Editing an antibody Fv against a DUF2007 domain-containing protein

The target was a DUF2007 domain-containing protein from a Deltaproteobacteria bacterium.

Target sequence: MAVIRLPEIEEIFTVLERLGVSREAVVIPLTKHDPGTARVLADERVEIVAPESATVAAWLPTLETLLRELLAGRAED

Starting antibody Fv, numbered sequentially along each chain: VH: QVQLQESGPGLVKPSETLSLTCTVSGGSISSSNYFWGWIRQPPGKGLEWIGSIDYTGSAYYNPSLKSRVTISVDTSKNQFSLKMNSMTAADTAVYYCARLHRRRIRETQPQSYFYLDYWGQGTLVTVSS VL: QSALTQPPSVSGAPGQRVAISCTGSSANLFRYAKAHWYQQLPRTAPKLLIYGNSKRASGVPDRFSGSQSGTSASLVITGLQPEDEADYFCQSKVPFTIDQVFGTGTKVTVL

Predicted complex (target, then binder):
């Protein structure tokens, strides 16, 4: 059972800062789970689950793509 | 035409609980497209969102007020309500209820934006001994 | 807490153009969030003018327009009329929340 570590959480926070997303708008479960996900919760916060099969550093580009897609969906009616 | 009307006492003593009700007419409160909100405005000042609730009873609050605010919905009466504990003079304001029109960004994503398309006329609540 | 920033006041003569800016505490807020605008006439409830950055609510004259550019949103009133003298508020949602936030408000004075 892989657990996310503090340096990995800080790596995720750098992506949030680049996108202008508050740390308070995210939930990061301690337990990693493949394939890694970002999804919007019922209260519209985002849950970010890091993958087991890749390092967080290697996964950050995928995470940024996921978050940009969630953000950009707000631009269209 | 949808109308919203606030009701409740206009005077509250310090440390007591404010209780307001918003009655919705001309439309149903039971719709996933709408949230129901409370907003306040101190005299001569700006607007502050207090919180919102959907028809299922899921409520969402301004973090600065969350510890002392409860919002509830009664779909059978087509009403929603505000309770705010521990009132002080700083809470003196006009209190509005409003409908938040939810717009889906995409069908497959839960992300939304909200705008307040119907407002009540407002009720002044004064906190004074 | 993180109210959207608006100028406290703007003024213009009848027939002139005024613009009101709205900016978030984060420089990127309006890249992703929509701005909505309300008019509040004296002693009345706010009334929706513009939603989704630029869409006019039903019955709102076309001299009111909204836009988003860069890191800010804007409300423009052209052909300023005496009845446009009011307070104007922007509003948006904090990204990845359903927390609503209002602007600090702008008083429009018609000279």
């Amino acid at each position: 059972m892989a657990v996310i570590r503090l340096p990995e959480i800080e790596e995720i926070f750098t992506v949030l800062e680049r996108l202008g997303v508050s740390r308070e708008a995210v939930v990061i479960p301690l337990t990693k789970h493949d394939p890694g996900t970002a999804r919007v919760l019922a209260d519209e916060r985002v849950e970010i689950v890091a993958p087991e099969s890749a390092t967080v550093a290697a996964w950050l580009p995928t995470l940024e793509t996921l978050l940009r897609e969630l953000l950009a969906g707000r631009a269209e009616d | 035409q949808v109308q919203l009307q606030e009701s409740g006492p206009g005077l509250v003593k310090p440390s007591e609980t404010l209780s307001l009700t918003c009655t919705v007419s001309g439309g149903s409160i039971s719709s996933s497209n709408y949230f129901w909100g409370w907003i306040r405005q101190p005299p001569g000042k700006g607007l502050e969102w207090i919180g919102s609730i959907d028809y299922t009873g899921s409520a969402y609050y301004n973090p600065s007020l969350k510890s002392r605010v409860t919002i509830s919905v009664d779909t059978s009466k087509n009403q929603f309500s505000l309770k705010m504990n521990s009132m002080t003079a700083a809470d003196t304001a006009v209190y509005y209820c409003a409908r938040l029109h939810r717009r889906r960004i995409r069908e497959t994503q839960p992300q939304s934006y909200f705008y307040l398309d119907y407002w009540g006329q407002g009720t002044l609540v004064t906190v004074s001994s | 807490q993180s109210a959207l920033t608006q100028p406290p006041s703007v003024s213009g003569a009848p027939g002139q153009r005024v613009a009101i800016s709205c900016t978030g505490s984060s420089a990127n807020l309006f890249r992703y969030a929509k701005a909505h605008w309300y008019q509040q006439l004296p002693r009345t409830a706010p009334k929706l003018l513009i939603y989704g950055n630029s869409k006019r609510a039903s019955g709102v004259p076309d001299r009111f327009s909204g836009s988003q550019s860069g890191t800010s949103a804007s409300l423009v009133i052209t052909g300023l009329q005496p009845e446009d003298e009011a307070d104007y508020f922007c509003q948006s949602k904090v990204p990845f929340t359903i927390d609503q936030v209002f602007g600090t408000g702008t008083k429009v004075t018609v000279l």

All structures and binding changes described here were predicted by a computational model, and none was measured.

The first mutant changed heavy arginine 104 to lysine, and predicted binding stayed about the same. In the third heavy-chain binding loop, CDR-H3, the arginine had only grazed target Asp77. Lysine preserved the positive charge, but the mutant could not be placed reliably on the target, so its contacts were uncertain. The starting sequence remained the working design.

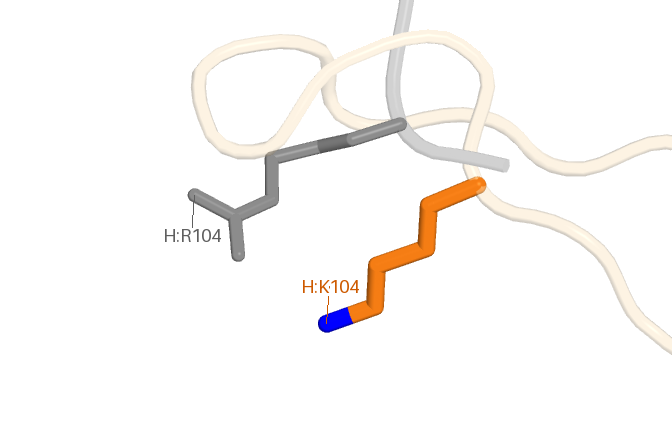
Heavy arginine 104 to lysine, with the old side chain gray and the new one orange; target residues, blue in close-ups, are too distant to appear here. Throughout, dashed lines are the polar contacts of just the one model drawn; the discussion ignores those that don't recur across predictions.

Changing light threonine 97 to serine made predicted binding stronger. This CDR-L3 residue had brushed target Ala25 and Glu44, while the serine brushed target Asp43 and Glu44. Elsewhere, heavy Tyr113 lost a hydrogen bond to target Asp77. These contacts did not explain the gain, although removing a methyl group while retaining the hydroxyl may have let the loop settle more comfortably. The edit entered the working design.

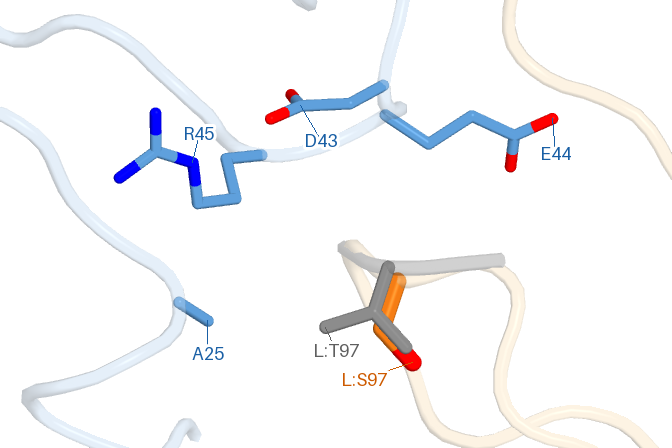
Light threonine 97 to serine, with target Ala25, Asp43, Glu44 and Arg45.

With heavy isoleucine 105 to proline, computed binding went up sharply. The isoleucine had rested against target Gly73, whereas the proline made no lasting contact of its own. Other parts of CDR-H3 found new partners: heavy Arg102 gained a hydrogen bond to the backbone of target Ala42, and heavy Pro110 settled against target Leu70 and Gly73. Heavy Pro110 and Gln111 both gave up their packing against target Val40. Proline restricts the backbone, so it may have favored a loop shape that presented its neighbors better. This edit was also carried forward.

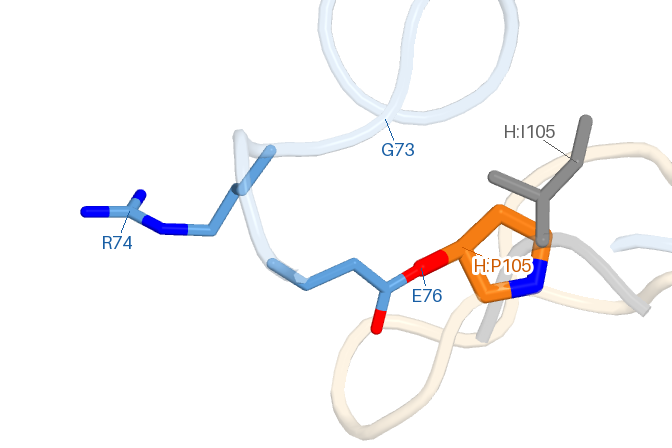
Heavy isoleucine 105 to proline, with target Gly73, Arg74 and Glu76.

Light alanine 27 to lysine was predicted to be strongly deleterious. The alanine, in CDR-L1, had no persistent contact with the target, and the mutant yielded no dependable bound arrangement. A long, charged side chain might have disturbed the loop, but the contacts offered no explanation. Alanine was retained.

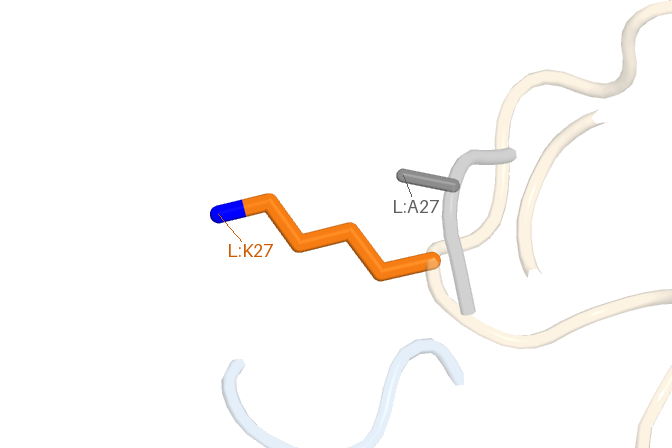
Light alanine 27 to lysine, with no target residue near enough to draw.

The modelled interaction got much weaker on changing heavy phenylalanine 114 to arginine. The CDR-H3 ring had lain against target Glu44, and arginine formed a salt bridge with that same residue. However, the binder shifted, and heavy Arg102 lost both its own salt bridge to target Glu44 and its hydrogen bond to target Ala42. Heavy Gln111 lost its backbone hydrogen bond with target Leu70, while light Pro95 gained contact with target Leu71. The new charge pair apparently cost more in surrounding interactions than it supplied, and the edit was dropped.

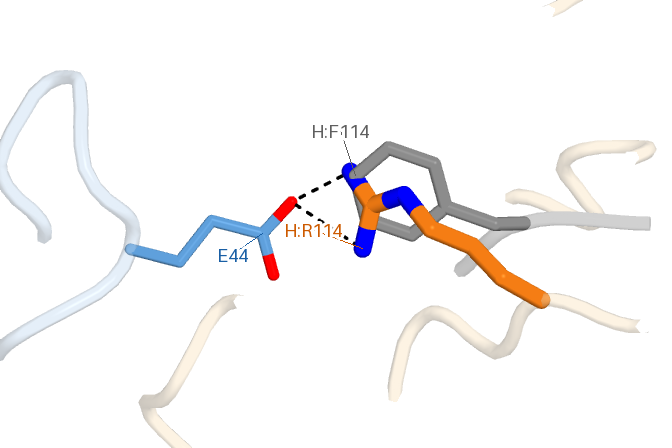
Heavy phenylalanine 114 to arginine, with target Glu44.

Light isoleucine 98 to leucine gave much lower predicted affinity. Both side chains lay against target Asp43 and Glu44 from CDR-L3, so the visible differences were elsewhere. The hydrogen bonds from heavy Arg102 to target Ala42 and from heavy Gln111 to target Leu70 disappeared, and heavy Pro110 traded target Gly73 for Val40. Leucine is as large as isoleucine but branches farther from the backbone, which suggested that exact shape here mattered to the wider interface. Isoleucine stayed.

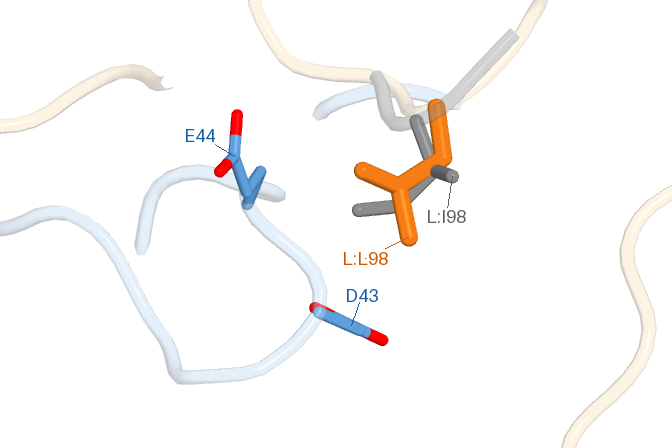
Light isoleucine 98 to leucine, with target Asp43 and Glu44.

For heavy proline 110 to arginine, computed binding went down. Proline had nestled against target Leu70 and Gly73. Arginine instead lay along target Glu69, formed a salt bridge with it, and hydrogen bonded to the backbones of target Glu69 and Ala72. It also brought its positive charge close to target Arg74. That repulsion, along with the loss of proline's packing and rigidity in CDR-H3, may have outweighed the added polar contacts. The edit was not kept.

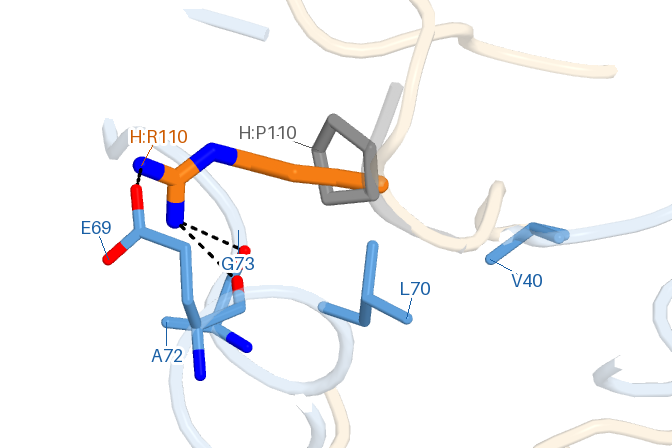
Heavy proline 110 to arginine, with target Val40, Glu69, Leu70, Ala72 and Gly73.

Predicted binding was far weaker with heavy phenylalanine 114 to aspartate. No trustworthy pose emerged, but in the earlier arrangement the aspartate would have put a negative charge near target Glu44. Since side chains of either charge had now fared badly here, the likeliest reading was that the site favored the broad, uncharged surface of phenylalanine, which the working design kept.

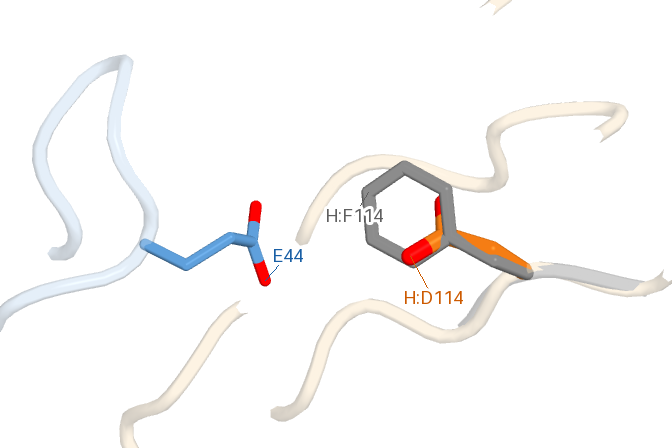
Heavy phenylalanine 114 to aspartate, laid onto the earlier design's pose, with target Glu44.

Changing light lysine 34 to glycine lowered predicted affinity by a large margin. The CDR-L1 lysine had only skimmed target Ala72, and glycine made no regular contact. Light Arg31 came to rest against target Ala72, but heavy Gln111 lost its hydrogen bonds to target Leu70 and Leu71 and its packing against the latter. The lysine may have supported the neighboring loops, or glycine may have allowed too much flexibility. The edit was discarded.

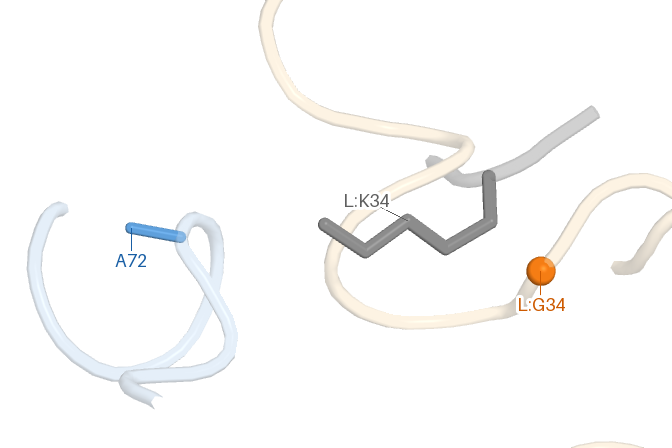
Light lysine 34 to glycine, with target Ala72.

Heavy arginine 102 to isoleucine made the modelled interaction much weaker. Arginine had reached from CDR-H3 to hydrogen bond with the backbone of target Ala42 and form a salt bridge with target Glu44. The shorter, nonpolar isoleucine could do neither. Heavy Tyr60 also lost its contact with target Asp43, as did heavy Phe114 with target Glu44, suggesting that arginine helped hold the binder against this acidic patch. It remained in place.

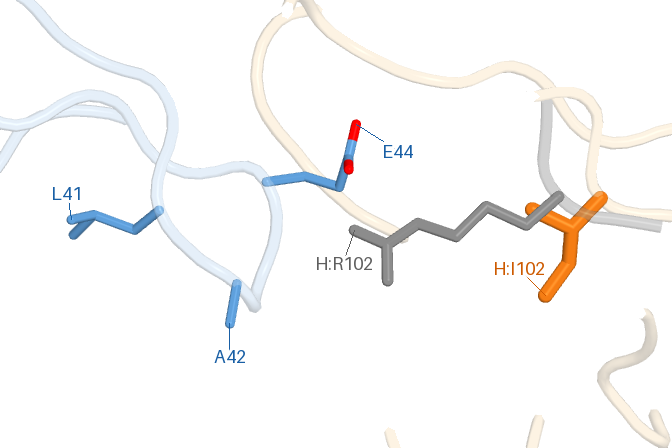
Heavy arginine 102 to isoleucine, with target Leu41, Ala42 and Glu44.

Computed binding fell steeply with heavy serine 112 to tyrosine. This CDR-H3 serine had hydrogen bonded to target Glu44 through both its backbone and its side chain. The mutant's placement was too uncertain to interpret. Tyrosine also carries a hydroxyl, but at the far end of a bulky ring, where it probably could not reproduce serine's close approach. Serine was kept.

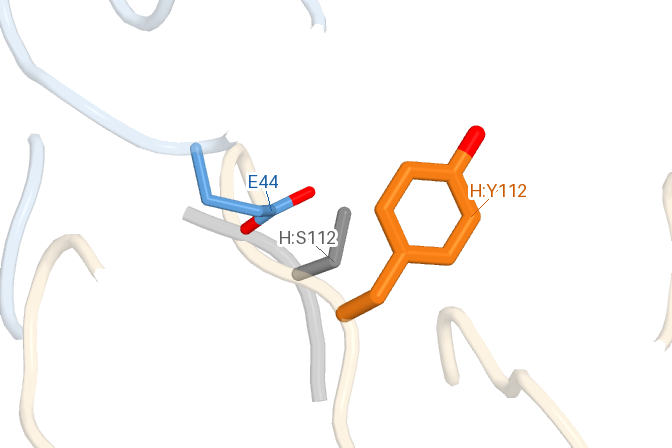
Heavy serine 112 to tyrosine, with target Glu44.

The mutant carrying heavy arginine 103 to serine had much lower predicted affinity and was set aside. Neither residue engaged the target consistently, so direct contacts did not account for the loss. An effect on the shape or overall charge of CDR-H3 was possible.

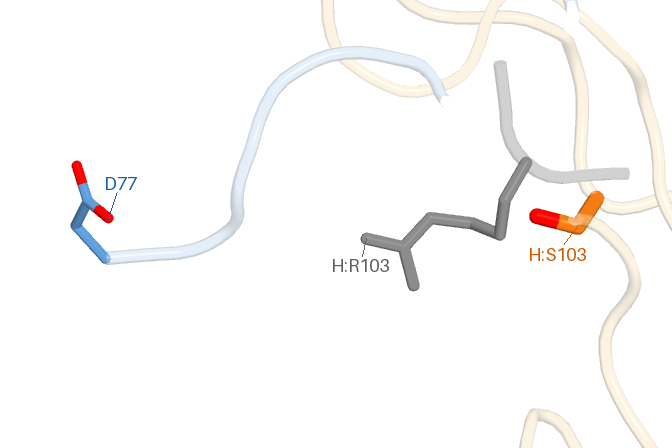
Heavy arginine 103 to serine, with target Asp77.

Light isoleucine 98 to glutamate was predicted to be highly deleterious. The mutant had no reliable pose, but the edit put an acid where a hydrocarbon had met target Asp43 and Glu44, making repulsion plausible. Charge could not explain the earlier leucine result, so the position seemed to favor isoleucine's particular shape as well as its neutrality. The working design was unchanged.

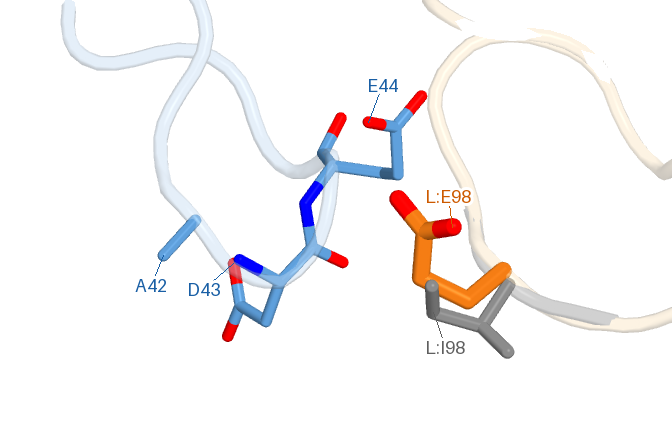
Light isoleucine 98 to glutamate, laid onto the earlier design's pose, with target Ala42, Asp43 and Glu44.

With heavy glutamine 109 to glycine, predicted affinity was higher. Both residues made only glancing contact with target Val40 and Leu70, which left the gain unexplained. Glycine can adopt backbone angles that are difficult for other residues, and it may have eased the bend of CDR-H3 just before heavy Pro110. The edit joined the working design.

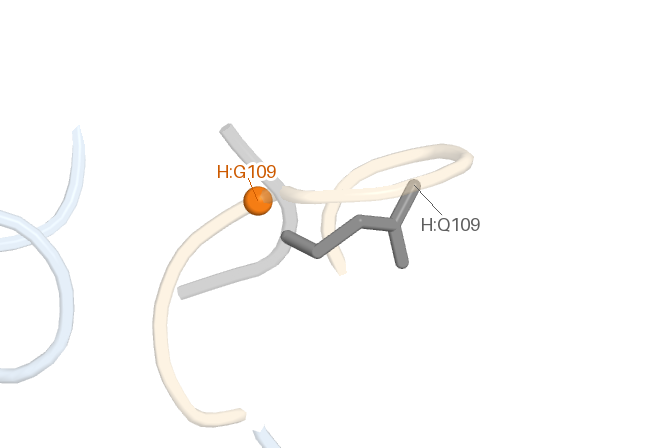
Heavy glutamine 109 to glycine, with no target residue near enough to draw.

Light leucine 29 to glutamate was predicted to be roughly neutral. Neither side chain at this CDR-L1 position kept in contact with the target, which may be why so different a residue was tolerated. The edit was not adopted.

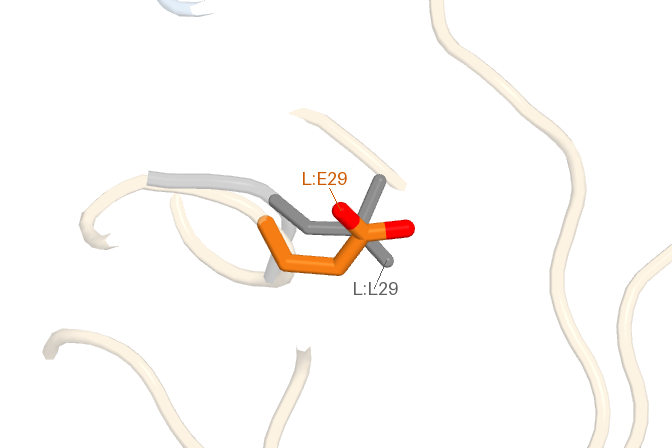
Light leucine 29 to glutamate, with no target residue close enough to show.

Changing heavy glutamine 111 to glycine left predicted binding far weaker. This CDR-H3 glutamine had shared a backbone-to-backbone hydrogen bond with target Leu70, hydrogen bonded to the backbone of target Leu71, and leaned against that residue. Glycine merely brushed target Val40 and Glu44, and a new contact between light Pro95 and target Leu71 did not compensate. The loss of even the backbone bond suggested that the side chain had helped position the main chain. Unlike at heavy position 109, glycine here replaced a closely engaged glutamine, and the edit was dropped.

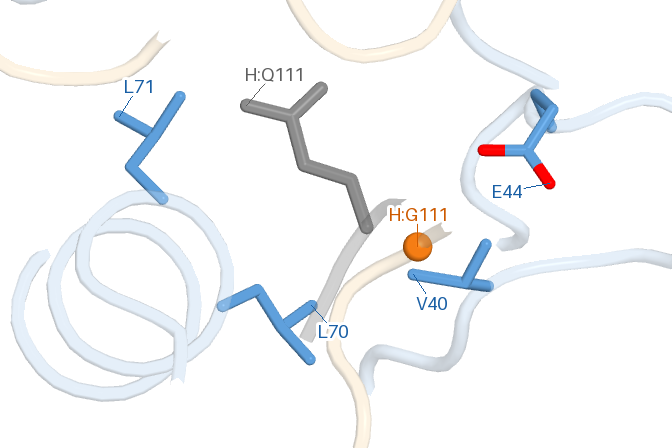
Heavy glutamine 111 to glycine, with target Val40, Glu44, Leu70 and Leu71.

Computed binding was essentially unchanged by light aspartate 99 to arginine. Although it adjoined the sensitive light Ile98 in CDR-L3, this position made no sustained target contact with either charge. The working design kept its aspartate.

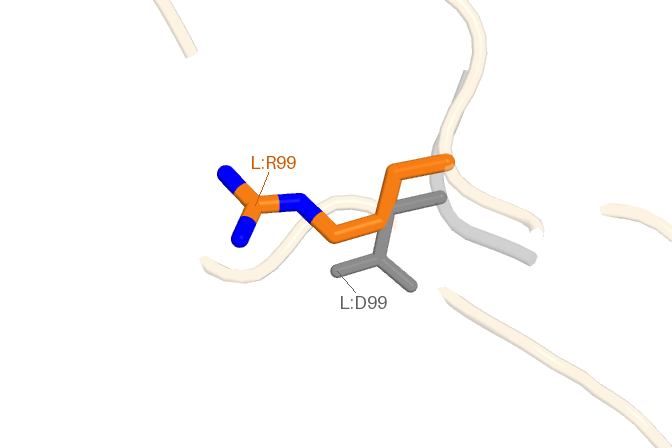
Light aspartate 99 to arginine, with no target residue within drawing range.

The best design overall combined light threonine 97 to serine, heavy isoleucine 105 to proline and heavy glutamine 109 to glycine. Its predicted binding was far stronger than that of the starting Fv, and its interface was modelled with confidence.

Final design: VH: QVQLQESGPGLVKPSETLSLTCTVSGGSISSSNYFWGWIRQPPGKGLEWIGSIDYTGSAYYNPSLKSRVTISVDTSKNQFSLKMNSMTAADTAVYYCARLHRRRPRETGPQSYFYLDYWGQGTLVTVSS VL: QSALTQPPSVSGAPGQRVAISCTGSSANLFRYAKAHWYQQLPRTAPKLLIYGNSKRASGVPDRFSGSQSGTSASLVITGLQPEDEADYFCQSKVPFSIDQVFGTGTKVTVL

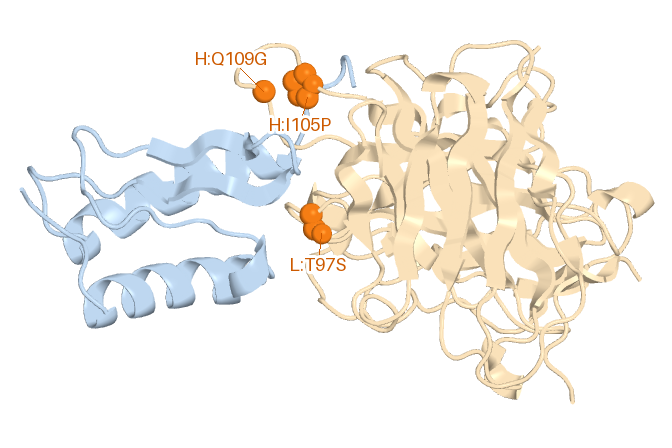
The whole final complex, with the target pale blue, the binder pale orange and the side chains that differ from the start as orange spheres.

The predictions favored a binder that held two regions of this target. Around target Ala42, Asp43 and Glu44, they favored a long, positive arginine at heavy 102, a small hydrogen-bonding serine at heavy 112, an uncharged phenylalanine ring at heavy 114 and the branching of isoleucine at light 98. At the helix end around target Leu70 and Leu71, they favored a compact proline at heavy 110 and a glutamine at heavy 111 able to bond with the target backbone.

Other contacts appeared in the final model but were never tested by an edit. Light Phe96 covered the hydrophobic patch of target Val21, Val40, Val46, Leu70 and Leu71, light Tyr32 met target Arg68 and Leu71, and light Lys93 paired with target Glu44. Heavy Tyr60 and Tyr113 rested against target Asp43 and Asp77, respectively.

The predicted gains came from residues with little direct contact that probably tuned loop shape: serine at light 97, proline at heavy 105 and glycine at heavy 109. The predictions disfavored charge at heavy 114, acid or altered branching at light 98, bulk at heavy 112, glycine at heavy 111, and new salt bridges that displaced existing contacts. They also favored keeping heavy Arg103, light Ala27 and light Lys34, so scant contact with the target did not by itself make a position safe to change.